The target is a Staphylococcus protein with a ribosomal protein eL8/eL30/eS12/Gadd45 domain, and the sequence here may cover only that domain. The binder is a nanobody (VHH). Residues are numbered sequentially along each chain, without a special antibody scheme.

Target sequence: MTKQQIFNFLGLAMRARKVKSGEAVLLTEIKKQQAKLVILASDASENSLKNIKNKCETYNVPFRIFGTRAELGQSLGKAERVNVGVTDIGFASKLVSMIDEYSKE

Starting nanobody: QVQLQESGGGLVQAGDSLRLSCAASGRTSSLDTMGWFRQAPGKEREFVAGIRLSSGRTHYADFVKGRFTISRDNVKNTVYLQMNSLKPEDTAVYYCAAQRGYGGTLQEPFVSYWGQGTQVTVSS

This is the structural model for those sequences.
């Protein structure tokens, strides 16, 4: 499993309209249980990471730290992204599996 | 790789209690959350209870809240399900489940490892 394969699959999820980004939009999707996975950029600020992690924990939404802001943005065909939410359980569970295999945990 | 071994199932009368155990072995340091699912004959497997190993935070399905308690022993890498006031509808195979990385509540698509299951039968 390579990093690029994971970003390619995230791009597929985006083209299927199963990805949201932007903190305000994402917080709403977390609260409504529509976000099935949150991916956080490894180079996001400590405050940004803490805020999103806390909301994920409060609303029981899975999260992973994966990719830089630039890499996440590029995978979606967009500018830098601090966080992205995956709204489809199928894409979310596959991404979790891919990320966890890549991290060798 | 992690192996999960359940124990404590059996045949009991309605109103009785049982305590299920699940011992994890192998690379257990990667686990974030453990818990239980159950599957009755002819039904889909359903979440029962989960516990985050680092914090002890618990989550329960609505149908078992108040009767079942999940707990952990991090020294033994074991989680327990105390099931009180058992009803015939609790009859099922109970599966231990473990999840790598934070997954919120234990959700079936995110489960990394499953036990083989232990039968619980509650007679009226």
């Amino acid at each position: 499993m390579t990093k690029q394969q994971i970003f390619n699959f995230l791009g597929l999820a985006m083209r299927a309209r199963k990805v949201k980004s932007g903190e305000a939009v994402l917080l709403t999707e977390i609260k409504k249980q529509q976000a099935k996975l949150v991916i956080l950029a490894s180079d996001a600020s400590e405050n940004s990471l803490k805020n999103i992690k806390n909301k994920c924990e409060t609303y029981n939404v899975p999260f992973r730290i994966f990719g830089t802001r630039a890499e996440l943005g590029q995978s979606l065909g967009k500018a830098e992204r601090v966080n992205v939410g995956v709204t489809d359980i199928g894409f979310a569970s596959k991404l979790v599996s891919m990320i966890d295999e890549y991290s060798k945990e | 790789q992690v192996q999960l071994q359940e124990s404590g199932g059996g045949l009991v009368q309605a109103g009785d209690s049982l305590r299920l155990s699940c011992a994890a072995s192998g690379r257990t340091s990667s686990l974030d959350t453990m818990g239980w699912f159950r599957q009755a004959p002819g039904k889909e497997r359903e979440f029962v209870a989960g516990i985050r190993l680092s914090s002890g935070r618990t989550h329960y399905a609505d149908f078992v809240k108040g009767r079942f308690t999940i707990s952990r022993d991090n020294v033994k890498n074991t989680v327990y399900l105390q099931m009180n006031s058992l009803k015939p509808e609790d009859t099922a195979v109970y599966y231990c489940a473990a999840q790598r990385g934070y997954g919120g509540t234990l959700q079936e698509p995110f489960v990394s490892y499953w036990g083989q299951g232990t039968q619980v039968t509650v007679s009226s």

The site on the target combines helix residues Glu57, Ile89, Ala92, Ser93, Val96 and Asp100, strand residues Lys36, Phe63 and Arg64, and loop residues Asn60, Pro62 and Lys104. The nanobody meets it with two loops, CDR2 and CDR3. Every structure and binding outcome here comes from computation, and none from experiment.

Each edit changes the nanobody. Each mutant is made from the running best, initially the starting design, and is compared with it.

Does R52N, in CDR2, reduce how well the binder holds onto the target?

Prediction: Yes, the hold is reduced. The binder's Arg52 forms a salt bridge with the target's Glu57. Asparagine can make hydrogen bonds, but it is shorter and uncharged, so it cannot replace that pairing. The mutant has no reliable modelled position on the target, and the edit is dropped.

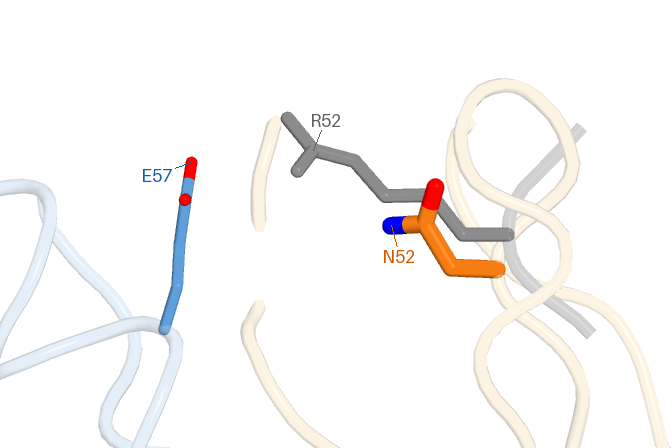
The R52N edit beside the target's Glu57, with the old side chain in gray, the new one in orange and target residues in blue. In every panel, a dashed line is a polar contact in that particular model; the description keeps to bonds found in a majority of the models.

Briefly, what does R52M do to binding?

Prediction: It impairs it. Methionine is long and flexible, as arginine is, but offers the target's Glu57 no positive charge. Again the complex cannot be modelled with confidence. Length alone seems insufficient at this position, and Arg52 stays.

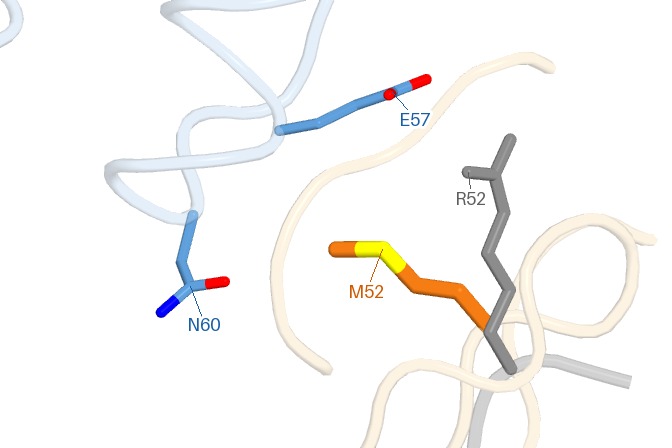
The R52M edit, shown with the target's Glu57 and Asn60.

Does binding survive R100G, in CDR3, intact?

Prediction: No, it weakens. The binder's Arg100 hydrogen-bonds through its backbone to the target's Arg64. Its side chain lies against the target's Asp100 and hydrogen-bonds to that residue's backbone. Glycine removes the side chain and makes the loop more flexible, and either change could explain why no dependable binding arrangement emerges. The starting design remains the running best.

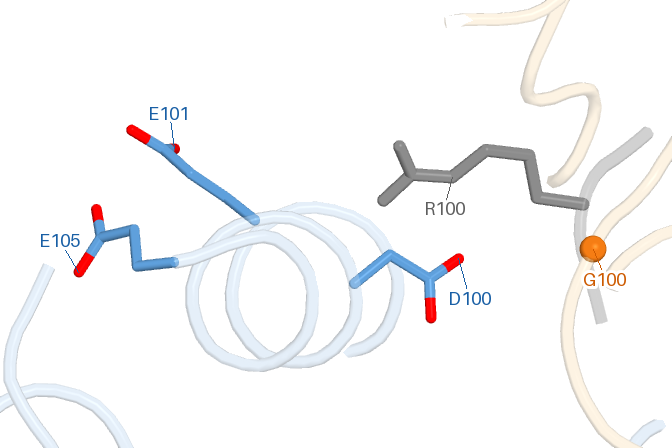
The R100G edit, shown with the target's Asp100, Glu101 and Glu105.

Does Y102H, in CDR3, hurt or help the binder's binding to the target?

Prediction: It helps. The binder's Tyr102 rests against the target's Glu57, Pro62 and Phe63, and its backbone hydrogen-bonds to Arg64. His102 keeps the packing on Phe63 and gives up the rest, but it gains a backbone-to-backbone hydrogen bond with Phe63. The smaller ring may let the loop sit closer to the target's strand, where the main chains can pair. Y102H is carried forward into the new running best.

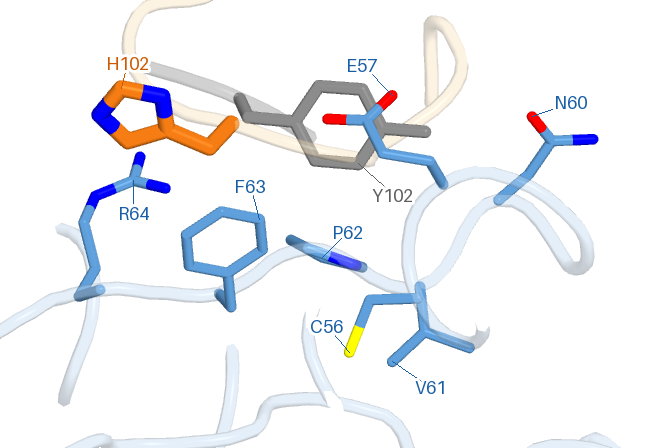
The Y102H edit, shown with the target's Glu57, Pro62, Phe63 and Arg64 and their neighbours.

Should we worry about what H102V does to binding?

Prediction: Yes, binding is expected to worsen greatly. The binder's His102 has both a backbone pairing and side-chain packing with the target's Phe63, whereas the valine mutant finds no convincing placement. Valine is also smaller than tyrosine, so shrinking the residue is not enough in itself. Its branching next to the backbone and its lack of a flat ring may both suit this spot poorly. His102 stays.

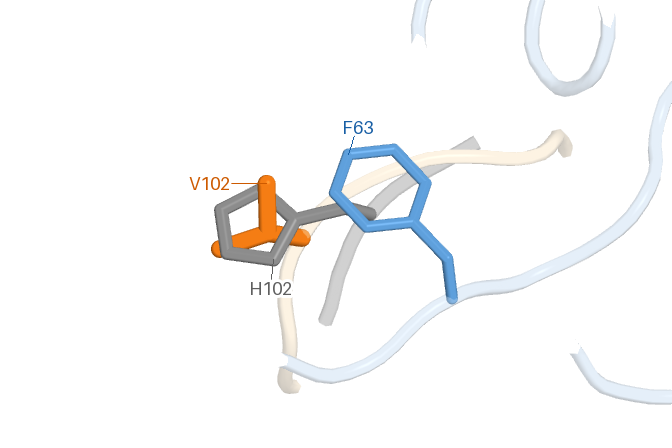
The H102V edit beside the target's Phe63.

Is binding tighter or looser after S112N, late in CDR3?

Prediction: Much looser. The binder's Ser112 has no lasting contact with the target, yet with asparagine there the modelled complex becomes unreliable. The contacts do not explain this. An effect on the shape of CDR3 is possible but is only a guess. The edit is discarded.

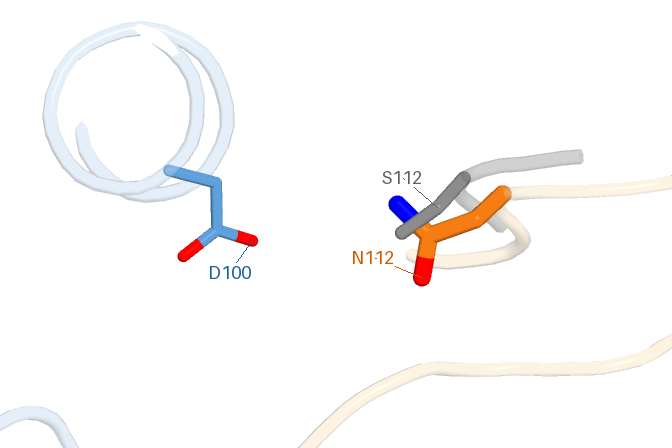
The S112N edit, shown with the target's Asp100.

Does R100S loosen the binder's hold on the target?

Prediction: Yes, the hold is greatly reduced. Serine has a hydroxyl for hydrogen bonding, but it is probably too short to reach the target's Asp100 as the binder's Arg100 does. No trustworthy arrangement of the two proteins is found. Since serine lacks glycine's unusual flexibility, the loss of the arginine side chain looks like the problem they share. The running best is unchanged.

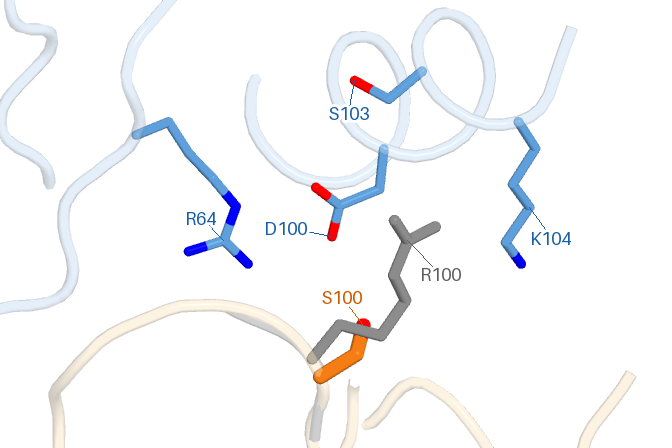
The R100S edit, shown with the target's Arg64, Asp100, Ser103 and Lys104.

In short, how does R100H affect binding?

Prediction: It impairs it. The binder's His100 keeps the backbone hydrogen bond to the target's Arg64. Its side chain, however, leaves the target's Asp100 and instead packs against Lys104 and hydrogen-bonds to it. These new contacts apparently do not repay the loss of those made by the longer, positively charged arginine. Arg100 is retained.

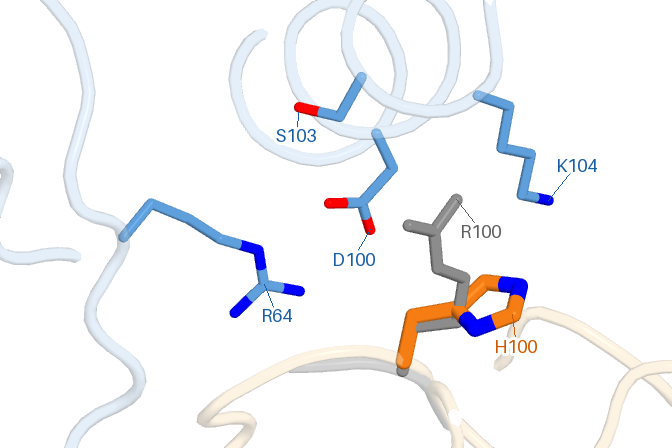
The R100H edit, shown with the target's Arg64, Asp100, Ser103 and Lys104.

Does binding come through R52G intact?

Prediction: No, it weakens severely. Glycine leaves nothing to form the salt bridge between the binder's Arg52 and the target's Glu57, and the mutant's position on the target is uncertain. Asparagine, methionine and glycine differ in size and polarity but all lack a positive charge, which points to the charge pairing as the reason arginine does better. The edit is set aside.

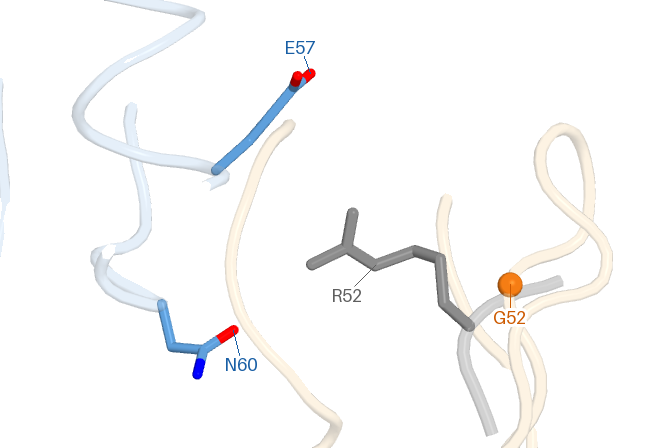
The R52G edit, shown with the target's Glu57 and Asn60.

Does F110A, in CDR3, hurt or help binding?

Prediction: It hurts, badly. The binder's Phe110 lies on a largely nonpolar patch formed by the target's Pro62, Ile89, Ala92, Ser93 and Val96. A broad aromatic ring can shield such a surface from water, while alanine's methyl group covers very little of it. The mutant yields no credible complex, which suggests that the ring is an anchor. Phe110 stays.

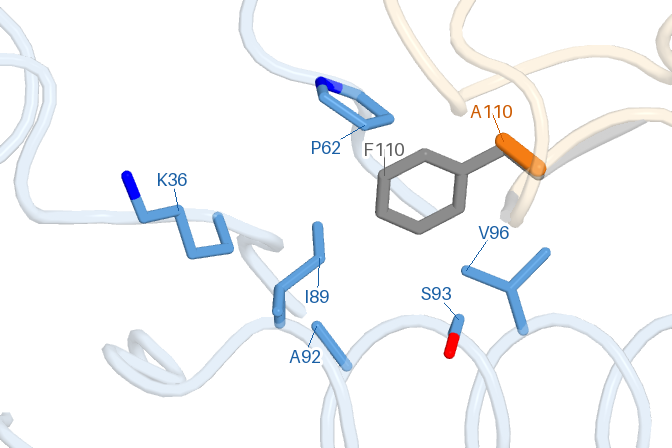
The F110A mutant laid onto the earlier design's pose, with the target's Pro62, Ile89, Ala92, Ser93 and Val96.

Should we worry about what T105H, in CDR3, does to binding?

Prediction: No, it should enhance it. The binder's Thr105 only packs against the target's Asn60. His105 keeps that packing and adds a hydrogen bond to the same residue. Histidine reaches farther than threonine, and its ring nitrogens can donate or accept a hydrogen bond, which plausibly suits the asparagine amide. T105H joins Y102H in the running best.

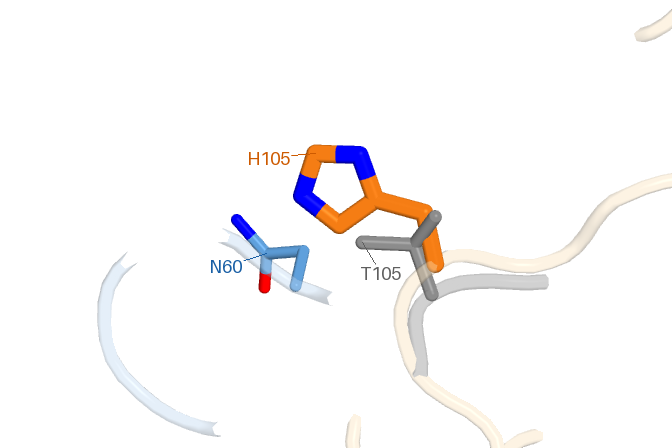
The T105H edit beside the target's Asn60.

Tighter or looser binding after G103S, in CDR3?

Prediction: Tighter. The binder's Gly103 only grazes the target's Pro62 and Arg64, while Ser103 makes a hydrogen bond to Arg64. A small hydroxyl side chain can accept a bond from arginine without demanding much room, and replacing glycine may also steady the loop. G103S is carried forward alongside Y102H and T105H.

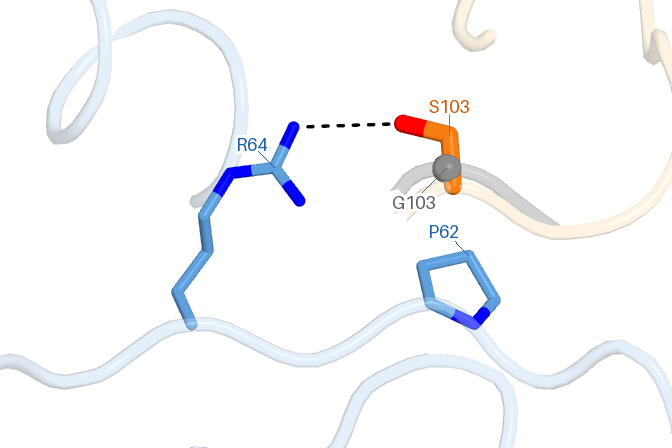
The G103S edit, shown with the target's Pro62 and Arg64.

Does R100G, now made on this running best, reduce the binder's hold?

Prediction: Yes, the hold is reduced. This time the binder can be placed on the target, but its Gly100 merely brushes the target's Arg64. The backbone hydrogen bond to Arg64 is gone, as are the packing and hydrogen bond with the target's Asp100. The gains elsewhere in CDR3 do not appear to make Arg100 dispensable, so it remains.

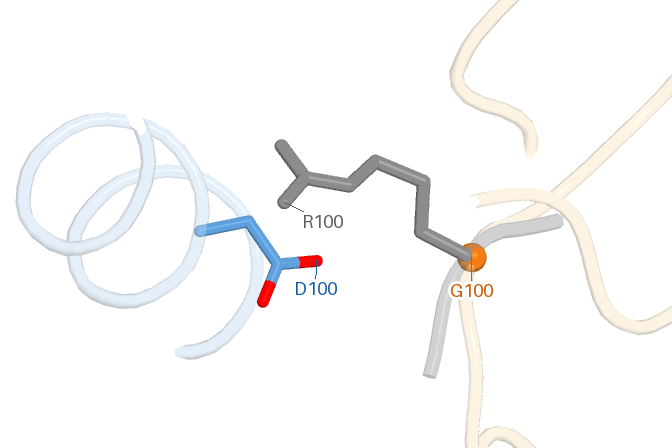
The R100G edit beside the target's Asp100.

Briefly, what does H102L do to binding?

Prediction: It impairs it greatly. In the current running best, the binder's His102 pairs backbones with the target's Phe63, packs against it, and also makes a backbone hydrogen bond to Arg64. Leu102 keeps both interactions with Phe63 but loses the bond to Arg64. That loss may contribute, though it hardly accounts for so large a drop. Leucine and valine both fare poorly here, which suggests that a compact polar ring fits better than an aliphatic side chain. His102 is kept.

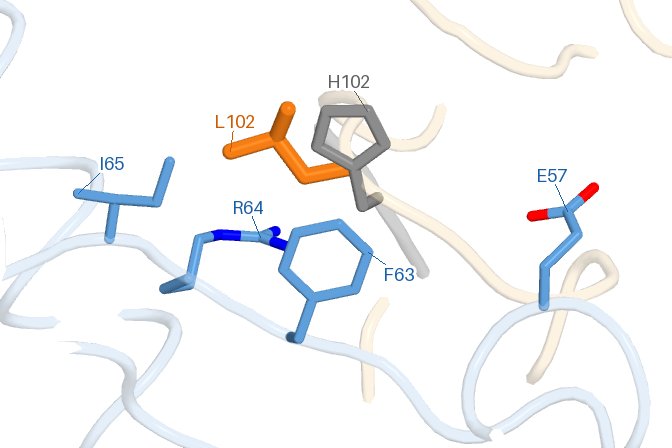
The H102L edit, shown with the target's Glu57, Phe63, Arg64 and Ile65.

Does binding survive G101S, in CDR3, intact?

Prediction: Yes, it is about the same. The binder's Gly101 makes only glancing contact with the target's Arg64, and Ser101 forms a backbone hydrogen bond to it. Next door, the binder's Arg100 gains a salt bridge with the target's Asp100 but loses its hydrogen bond to that residue's backbone. The changes seem to balance, so a new bond need not mean a better design. The edit is not carried forward.

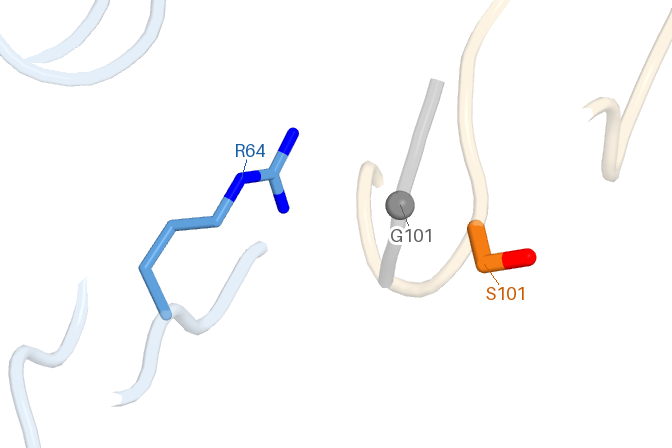
The G101S edit beside the target's Arg64.

Does P109L, in CDR3, hurt or help binding?

Prediction: It hurts. The binder's Pro109 packs against the target's Ile89, and Leu109 does too, so the contacts alone do not explain the result. Proline's ring restricts the backbone and may help position the neighbouring Phe110, a job that leucine would do less well. Pro109 stays.

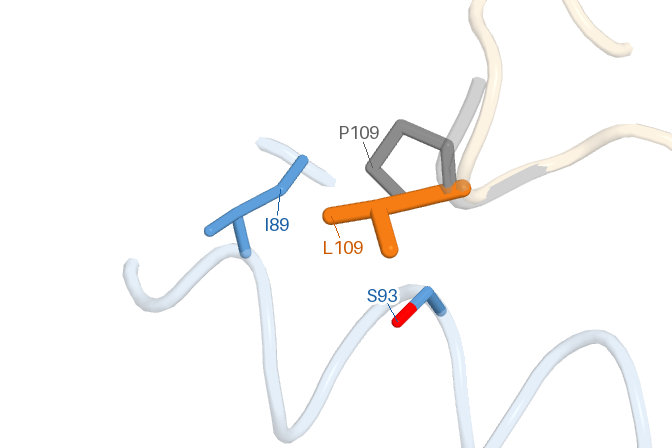
The P109L edit, shown with the target's Ile89 and Ser93.

Should we worry about what G104I, in CDR3, does to binding?

Prediction: Yes, binding is expected to become far worse. The binder's Gly104 only skims the target's Asn60, and with isoleucine in its place the binder has no well-defined position. This glycine sits between Ser103 and His105, both of which hydrogen-bond to the target. A bulky, branched residue may crowd the interface or prevent a bend that the loop needs. The edit is dropped.

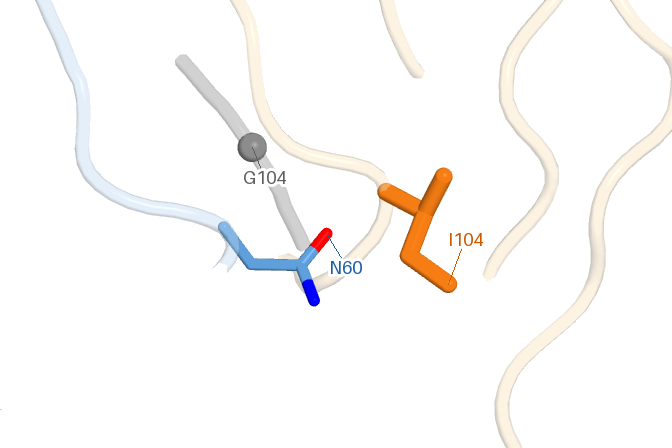
The G104I mutant laid onto the earlier design's pose, with the target's Asn60.

Tighter or looser binding after F110A, now made on this running best?

Prediction: Much looser. The binder is modelled in a different pose, where its Ala110 makes only faint contact with the target's Lys53 and Ile65. The packing of Phe110 on the target's Pro62, Ile89, Ala92, Ser93 and Val96 is lost. Even with the added hydrogen bonds, the ring seems necessary to keep the nanobody in place, and the edit is not kept.

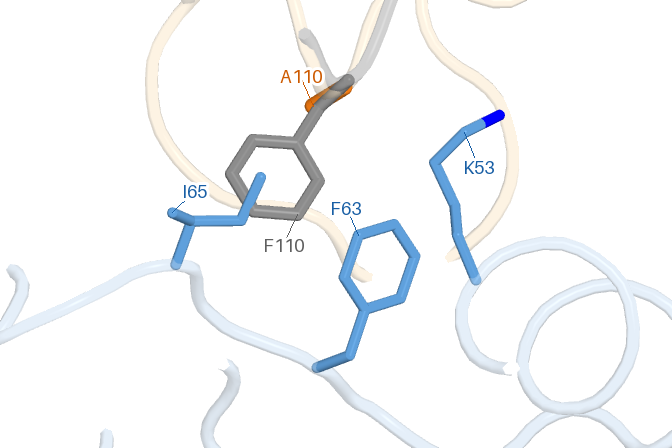
The F110A edit with the old binder laid onto the new pose, shown with the target's Lys53, Phe63 and Ile65.

The best design overall is Y102H/G103S/T105H. Its predicted binding is far better than that of the starting design, although the modelled interface is only moderately confident.

Final nanobody: QVQLQESGGGLVQAGDSLRLSCAASGRTSSLDTMGWFRQAPGKEREFVAGIRLSSGRTHYADFVKGRFTISRDNVKNTVYLQMNSLKPEDTAVYYCAAQRGHSGHLQEPFVSYWGQGTQVTVSS

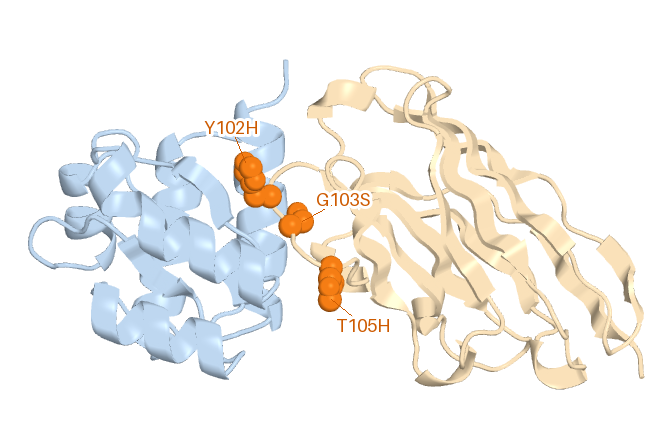
The whole final complex, with the target in pale blue, the binder in pale orange and the side chains changed by Y102H/G103S/T105H as orange spheres.

For this target, the predictions favor a binder that keeps its anchors. These are a large aromatic ring, Phe110, on the target's patch around Pro62, Ile89, Ala92 and Val96, and long, positively charged side chains, Arg52 and Arg100, facing the target's Glu57 and Asp100. Between the anchors, they favor modestly sized polar residues in CDR3: His102 along the target's Phe63 and Arg64, Ser103 bonding to Arg64, and His105 bonding to Asn60.

They also favor leaving the binder's Gly104, Pro109 and Ser112 alone, perhaps because these shape the loop, while position 101 tolerates glycine or serine. The changes to avoid are replacing either anchoring arginine with a shorter or neutral residue, cutting Phe110 down to alanine, putting an aliphatic side chain at 102, and adding bulk at 104.